The target is a DUF3052 domain-containing protein from a Candidatus Saccharibacteria bacterium, possibly one domain of a longer chain. Its binding site joins a short strand, the loops nearby and a helical face of charged and greasy side chains.

Target sequence: MARYSDKSLVNKLGLKTDMTSMFLHAPDEYYEALGIPVQLSDVKQYEFMHAFFTDKSRMAKEAPILVRNLADKGMLWISWPKKSAQKIVPSDITEQDLRDIFLPLGVVDIKVCAVTDVWSGLKFTWRKK

The binder is a nanobody, numbered sequentially along its chain, and it starts as: QVQLVESGGGSVQAGGSLRLSCAASGSISSFGALGWFRQAPGKEREGVAALNQENGKPYYANSVKGRFTVSLDNAKNTVYLQMNSLKPEDTALYYCAASDLYTDPRNPFGLFDYWGQGTQVTVSA

Predicted complex (target, then binder):
């Protein structure tokens, strides 16, 4: 079973067990693949954040909240459906929309990857001064 | 500036009940989530109950499931925590909190940005 012993996704994302982490709007398959339990943390800053969006206007509204809760050296992954998955998970989001929304908030994109068969991911970190 | 003000705290004996209320300066329907947190002396603050306003689904810490109920009354612009079968370990400062985001089921207590000053609940043996 790919979720149980396949650590390639965890390594691809850079997720470590000792990180304060936040997941938002994630599909069940993502949680199953990582084996992430319910997290009861209420920390103010997250070292790892991963949010999933299908709606551009919702992404634009929520992006500032995500970024202000991102720790100084934290990783912010944003996922949207692949073009090949539009019939499964319809979306009005493009990769350029992520940059248009997030770059003005002071982060920069540094890595793109496939997160699942359905979802792409773009990794942001704080822009260096 | 959003302000959250808790009330209803007090002292009760074990087995008793209390109802906490939280009033907001703005409309509570504008928040994506509402929640209750607590902090006992010498312990870290912990989530107690949260209500996701996208789907109306509550989340409870295991230590309070079956005993506490979170609810809201939009007409009164108030969120409640009904606390039944209280135990001495429920003694804590209880905070009302709110989030602009609809919280995720795997992180029901994360990303709360708005906080009240707290109301004390003391449960004696």
């Amino acid at each position: 079973m790919a979720r149980y012993s396949d650590k390639s996704l965890v390594n691809k994302l850079g997720l470590k067990t000792d990180m304060t982490s936040m997941f938002l709007h994630a599909p069940d398959e993502y949680y199953e693949a990582l084996g992430i339990p319910v997290q009861l943390s209420d920390v103010k800053q997250y070292e790892f954040m991963h949010a999933f969006f299908t709606d551009k206007s919702r992404m634009a509204k929520e992006a500032p909240i995500l970024v202000r809760n991102l720790a100084d050296k934290g990783m912010l992954w944003i996922s949207w459906p692949k073009k090949s998955a539009q019939k499964i998970v319809p979306s009005d989001i493009t990769e350029q929309d992520l940059r248009d929304i997030f770059l003005p908030l002071g982060v920069v994109d540094i890595k793109v990857c496939a997160v699942t068969d359905v979802w792409s991911g773009l990794k942001f970190t704080w822009r260096k001064k | 500036q959003v302000q959250l003000v808790e009330s209803g705290g007090g002292s009760v004996q074990a087995g008793g009940s209390l109802r906490l209320s939280c009033a907001a300066s703005g409309s509570i329907s504008s928040f994506g989530a509402l929640g209750w947190f607590r902090q006992a002396p010498g312990k870290e603050r912990e989530g107690v109950a949260a209500l996701n306003q996208e789907n109306g689904k509550p989340y409870y810490a295991n230590s309070v499931k079956g005993r506490f109920t979170v609810s809201l009354d939009n007409a009164k612009n108030t969120v409640y925590l009904q606390m039944n079968s209280l135990k001495p370990e429920d003694t804590a400062l209880y905070y009302c909190a709110a989030s602009d985001l609809y919280t995720d089921p795997r992180n029901p207590f994360g990303l709360f940005d708005y906080w009240g000053q707290g109301t004390q609940v003391t449960v004696s043996a």

The target's strand runs from M22 to L24, one loop from P37 to D42, and the helical face includes R58, K61, E62, I65 and N69. The nanobody reaches them mainly through its CDR3 loop. All structures and effects on binding here come from computer prediction, not laboratory measurement. Each step modifies the running best, initially the starting design.

With E54->W + R106->Y in place, the target is predicted to be engaged about as well as by the running best, so neither substitution is kept. In CDR2, E54 only grazes the target's R58, and tryptophan finds no steady partner. In CDR3, tyrosine retains arginine's packing on the target's Y31 and backbone bond with Q39, but gives up contacts with V38 and I36, apparently at little net cost.

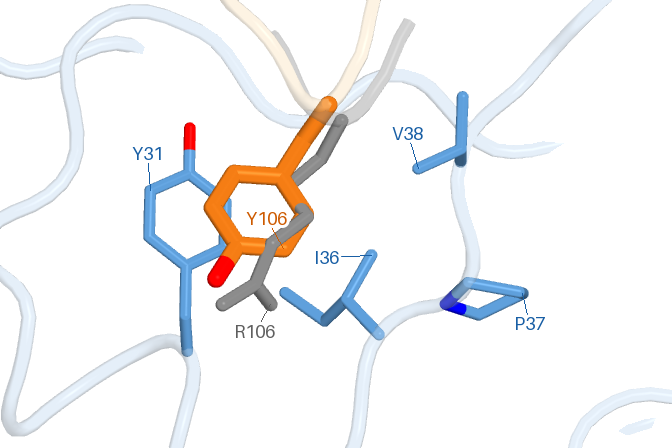
R106->Y beside the target's Y31, I36, P37 and V38, with the old side chain gray, the new one orange and target residues blue. Only one of the repeated predictions is pictured each time, with dashes for its possible hydrogen bonds; some don't hold up in repeat predictions, and the text doesn't count them.

The prediction for Y102->H + F109->L + G110->A, all in CDR3, falls below the running best. Beforehand, Y102 rests on the target's R58, F109 lies against L40, and G110 skims M22, S41 and Y46. The variant has no reliable placement, so smaller side chains at 102 and 109 are only suspects.

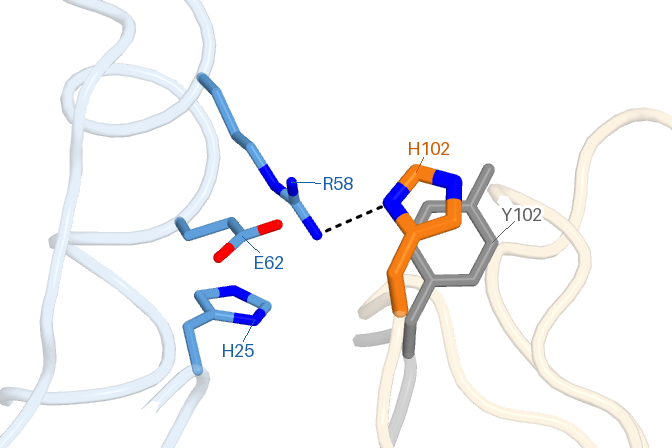
Y102->H near the target's H25, R58 and E62.

With F109->L + D113->K introduced, predicted affinity falls, and the binding geometry is uncertain. Leucine offers the target's L40 less surface than phenylalanine does. Lysine puts a positive charge where CDR3's D113 forms a salt bridge with the target's R68. Either could hurt.

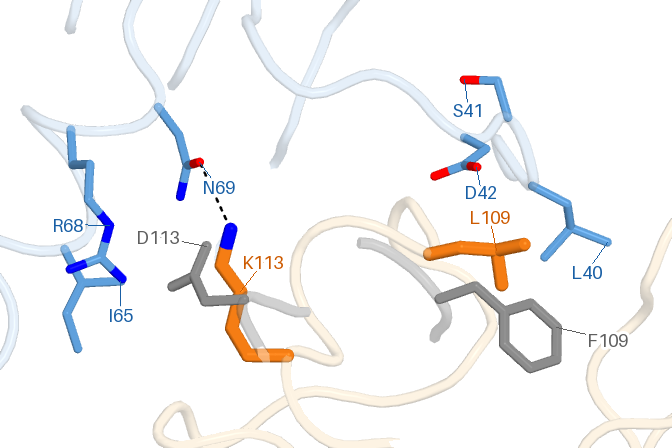
F109->L and D113->K with the target's L40, D42, I65 and R68.

With R106->M + P108->V, modelled engagement is worse than for the running best, and no dependable pose emerges. Methionine lacks the polar tip of R106, which hydrogen-bonds to the backbone of the target's I36. Replacing P108, which sits against the target's V38 and L40, may also loosen CDR3.

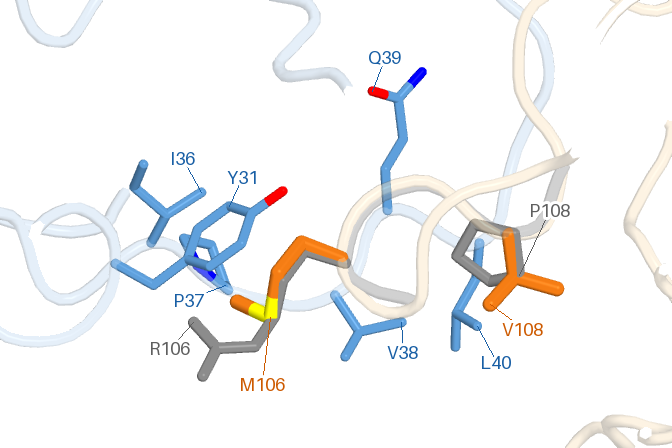
R106->M and P108->V among the target's Y31, I36, V38 and L40.

The prediction places P105->I + D113->Q above the running best, and both are carried forward. CDR3 position 105 only brushes the target's V38 with either side chain. Glutamine at 113 exchanges the salt bridge with the target's R68 for packing on I65. That bridge is evidently dispensable, though neither substitution can claim the gain alone.

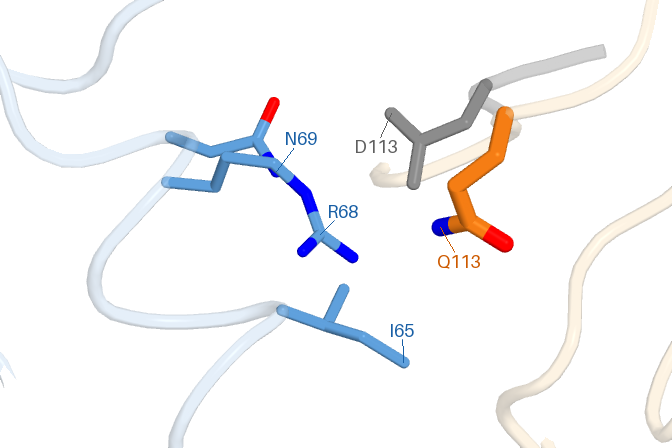
D113->Q beside the target's I65, R68 and N69.

With D104->Y + F109->H introduced, predicted affinity drops sharply, leaving no trustworthy pose. In CDR3, D104 hydrogen-bonds to the target's Y31 and the backbone of H25, an arrangement a bulky tyrosine is unlikely to reproduce. Histidine is also a more polar neighbor than phenylalanine for the target's L40.

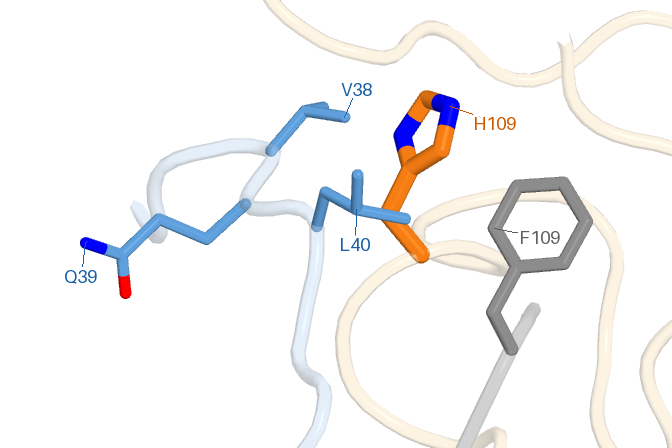
F109->H near the target's V38, Q39 and L40.

With D100->G + Y102->L in place, the target is predicted to be engaged far less well, and the binder's position is unclear. In the running best, D100 only grazes the target's I65, and Y102 lightly touches L24, H25 and R58. Such faint contacts hardly explain the loss, although glycine might make CDR3 too flexible.

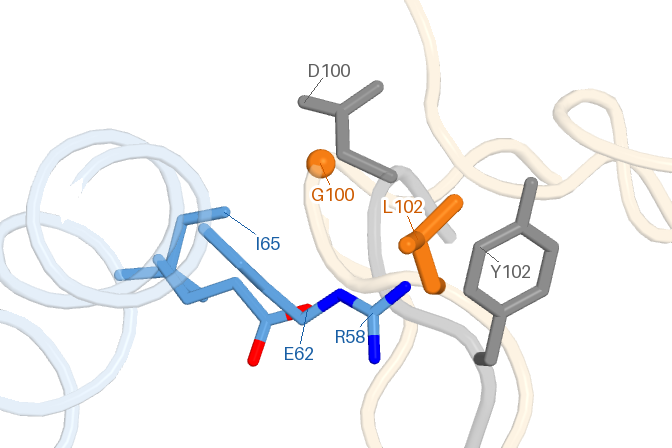
D100->G and Y102->L facing the target's R58, E62 and I65.

G32->D + L101->V comes out above the running best in the prediction, and both stay. In CDR1, glycine has no steady contact, whereas aspartate forms a salt bridge with the target's K61, despite the like charge of E62 nearby. In CDR3, valine keeps leucine's packing on the target's E62 and I65 and adds L24, while Y102 settles against R58. Charge pairing and a snugger fit may both contribute.

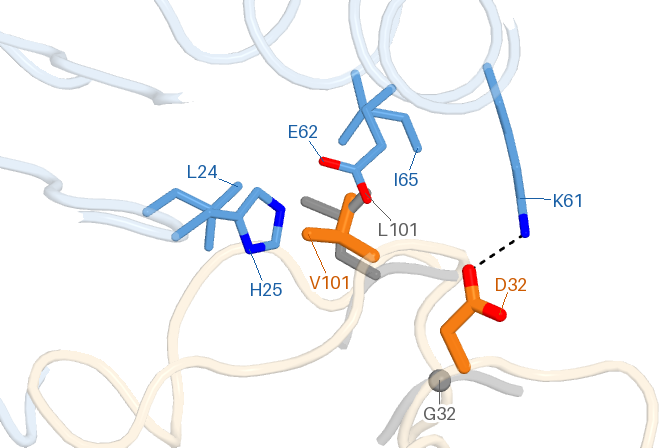
G32->D and L101->V with the target's L24, K61, E62 and I65.

With F109->H + L111->T introduced, computed affinity falls steeply, and no convincing pose remains. CDR3's L111 spans the target's M22, I65 and N69, linking strand and helix, while F109 covers L40. Making both smaller and more polar plausibly weakens the interface's hydrophobic contacts.

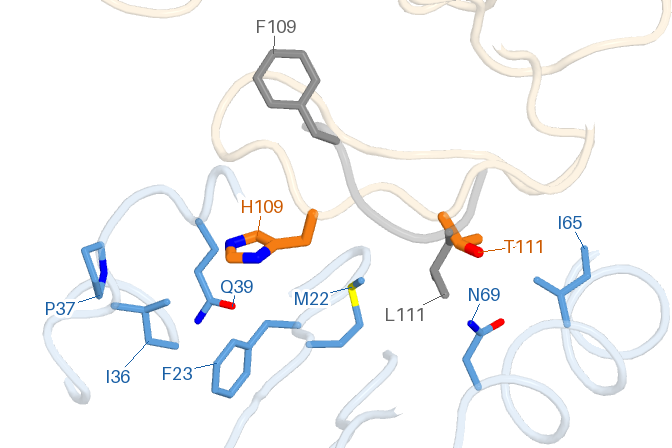
F109->H and L111->T laid onto the earlier design's pose, near the target's M22, Q39, I65 and N69.

With D104->R + P108->E, predicted engagement is far worse, with no reliable placement. Arginine is long and positive where aspartate accepts hydrogen bonds from the target's H25 backbone and Y31. Glutamate brings a charge to where proline meets the target's greasy V38. Both look like poor chemical matches.

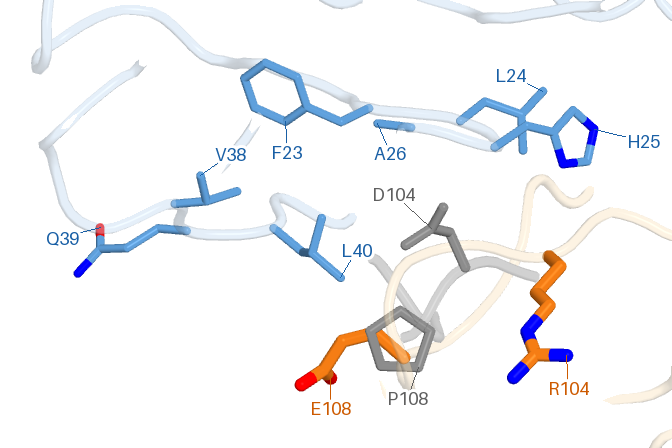
D104->R and P108->E near the target's L24, H25, V38 and L40.

The prediction puts R106->I + N107->D far below the running best, without a dependable pose. Isoleucine cannot replace arginine's side-chain bond to the backbone of the target's I36. Next door in CDR3, N107 lies against the target's M22, where a negative charge may be costly to bury.

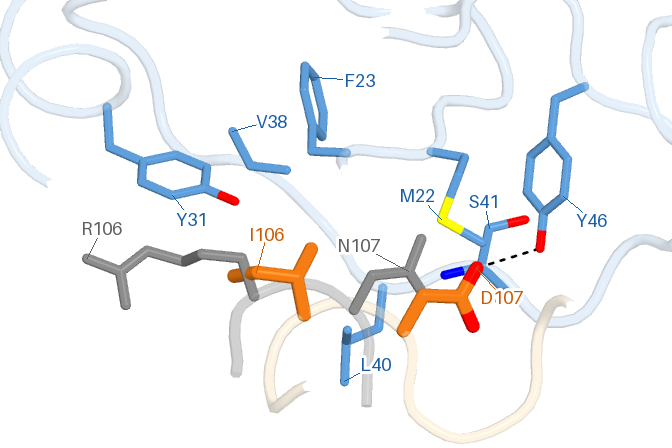
R106->I and N107->D among the target's M22, F23, Y31 and V38.

With Y102->L + I105->P + Q113->E introduced, predicted affinity holds roughly steady, and the running best stands. L102 still packs on the target's R58 and adds a backbone hydrogen bond to E62. E113 keeps the target's I65 while bonding to R68 and N69, and the binder's D32 picks up R58. However, P105 has no steady partner, and contacts with the target's V38, Q39 and D42 are lost elsewhere, perhaps cancelling the gains.

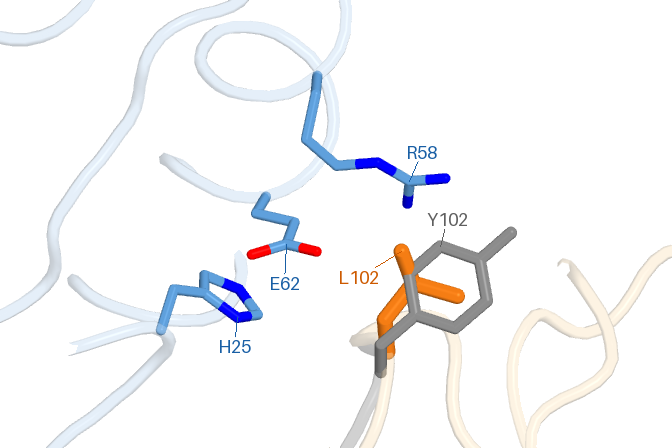
Y102->L beside the target's H25, R58 and E62.

With D32->G + L111->I in place, modelled engagement is far worse. Glycine forfeits the salt bridge with the target's K61. Isoleucine, branching closer to the backbone than leucine, keeps the target's M22 but loses I65 and N69. Both substitutions loosen the hold on the helix, which probably explains the drop.

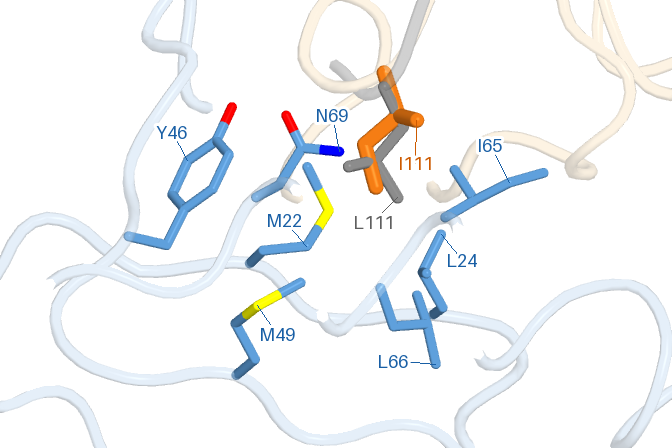
L111->I among the target's M22, L24, I65 and N69.

The prediction places Y102->L + I105->P + G110->I far above the running best, and all are kept. L102 trades packing on the target's R58 for a backbone bond to E62, and P105 no longer brushes V38. I110 lightly touches the target's M22, F23, L24 and Y46, reaching more of the strand than glycine does. The binder's D32 and R106 gain salt bridges with the target's R58 and D28, while E54 loses one with R58 and contacts with Q39 and D42 drop away. The same substitutions at 102 and 105 merely tied alongside Q113->E, which points toward I110, though its faint contacts hardly explain so large a gain.

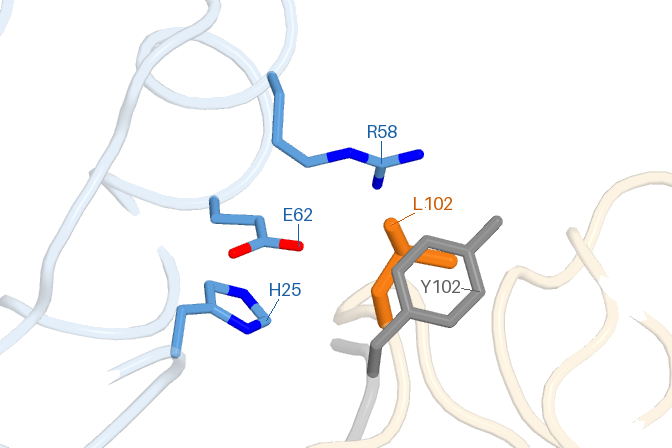
Y102->L with the target's H25, R58 and E62.

With Q53->T + E54->H introduced in CDR2, predicted affinity rises, and both are retained. Neither residue at 53 has a steady target contact, and histidine only grazes the target's R58, where glutamate by now has no steady contact. The binder's I110 now packs on the target's M22, so the benefit may be indirect.

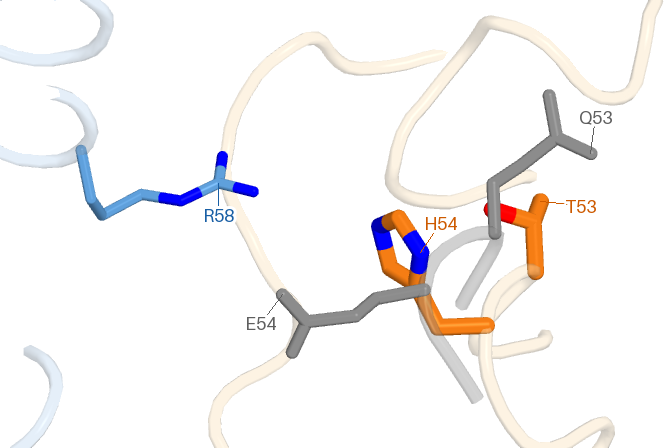
Q53->T and E54->H near the target's R58.

This last design is the overall best, with a confidently modelled interface and predicted binding far better than the start. It carries G32->D + Q53->T + E54->H + L101->V + Y102->L + G110->I + D113->Q.

Final sequence: QVQLVESGGGSVQAGGSLRLSCAASGSISSFDALGWFRQAPGKEREGVAALNTHNGKPYYANSVKGRFTVSLDNAKNTVYLQMNSLKPEDTALYYCAASDVLTDPRNPFILFQYWGQGTQVTVSA

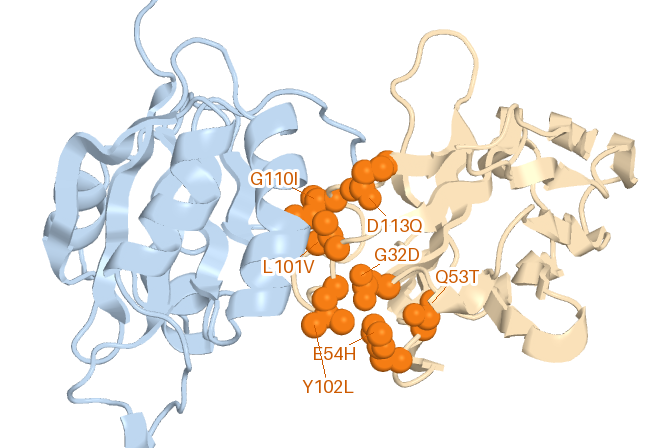
The whole final complex, target pale blue and binder pale orange, with side chains that differ from the start as orange spheres.

The predictions favor a binder that covers the target's M22, L24, L40 and I65 with hydrophobic CDR3 side chains: valine at 101, phenylalanine at 109, isoleucine at 110 and leucine at 111. Around these, they favor precise polar partners. The binder's D32 pairs with the target's R58 and K61, D104 with H25 and Y31, R106 with D28, and N107 with the backbone of F23 and Q39. Neutral Q113 suffices against the target's I65, and framework residues, including R45, hold the target's L40 to D42 stretch.

Positions 102 and 105 appear more forgiving, and 106 tolerates tyrosine. Since substitutions always come in groups, the warnings are provisional, but the predictions disfavor replacing the binder's D104, P108, F109 or L111, putting glycine at 32 or 100, placing a charge at 107, or using methionine or isoleucine at 106.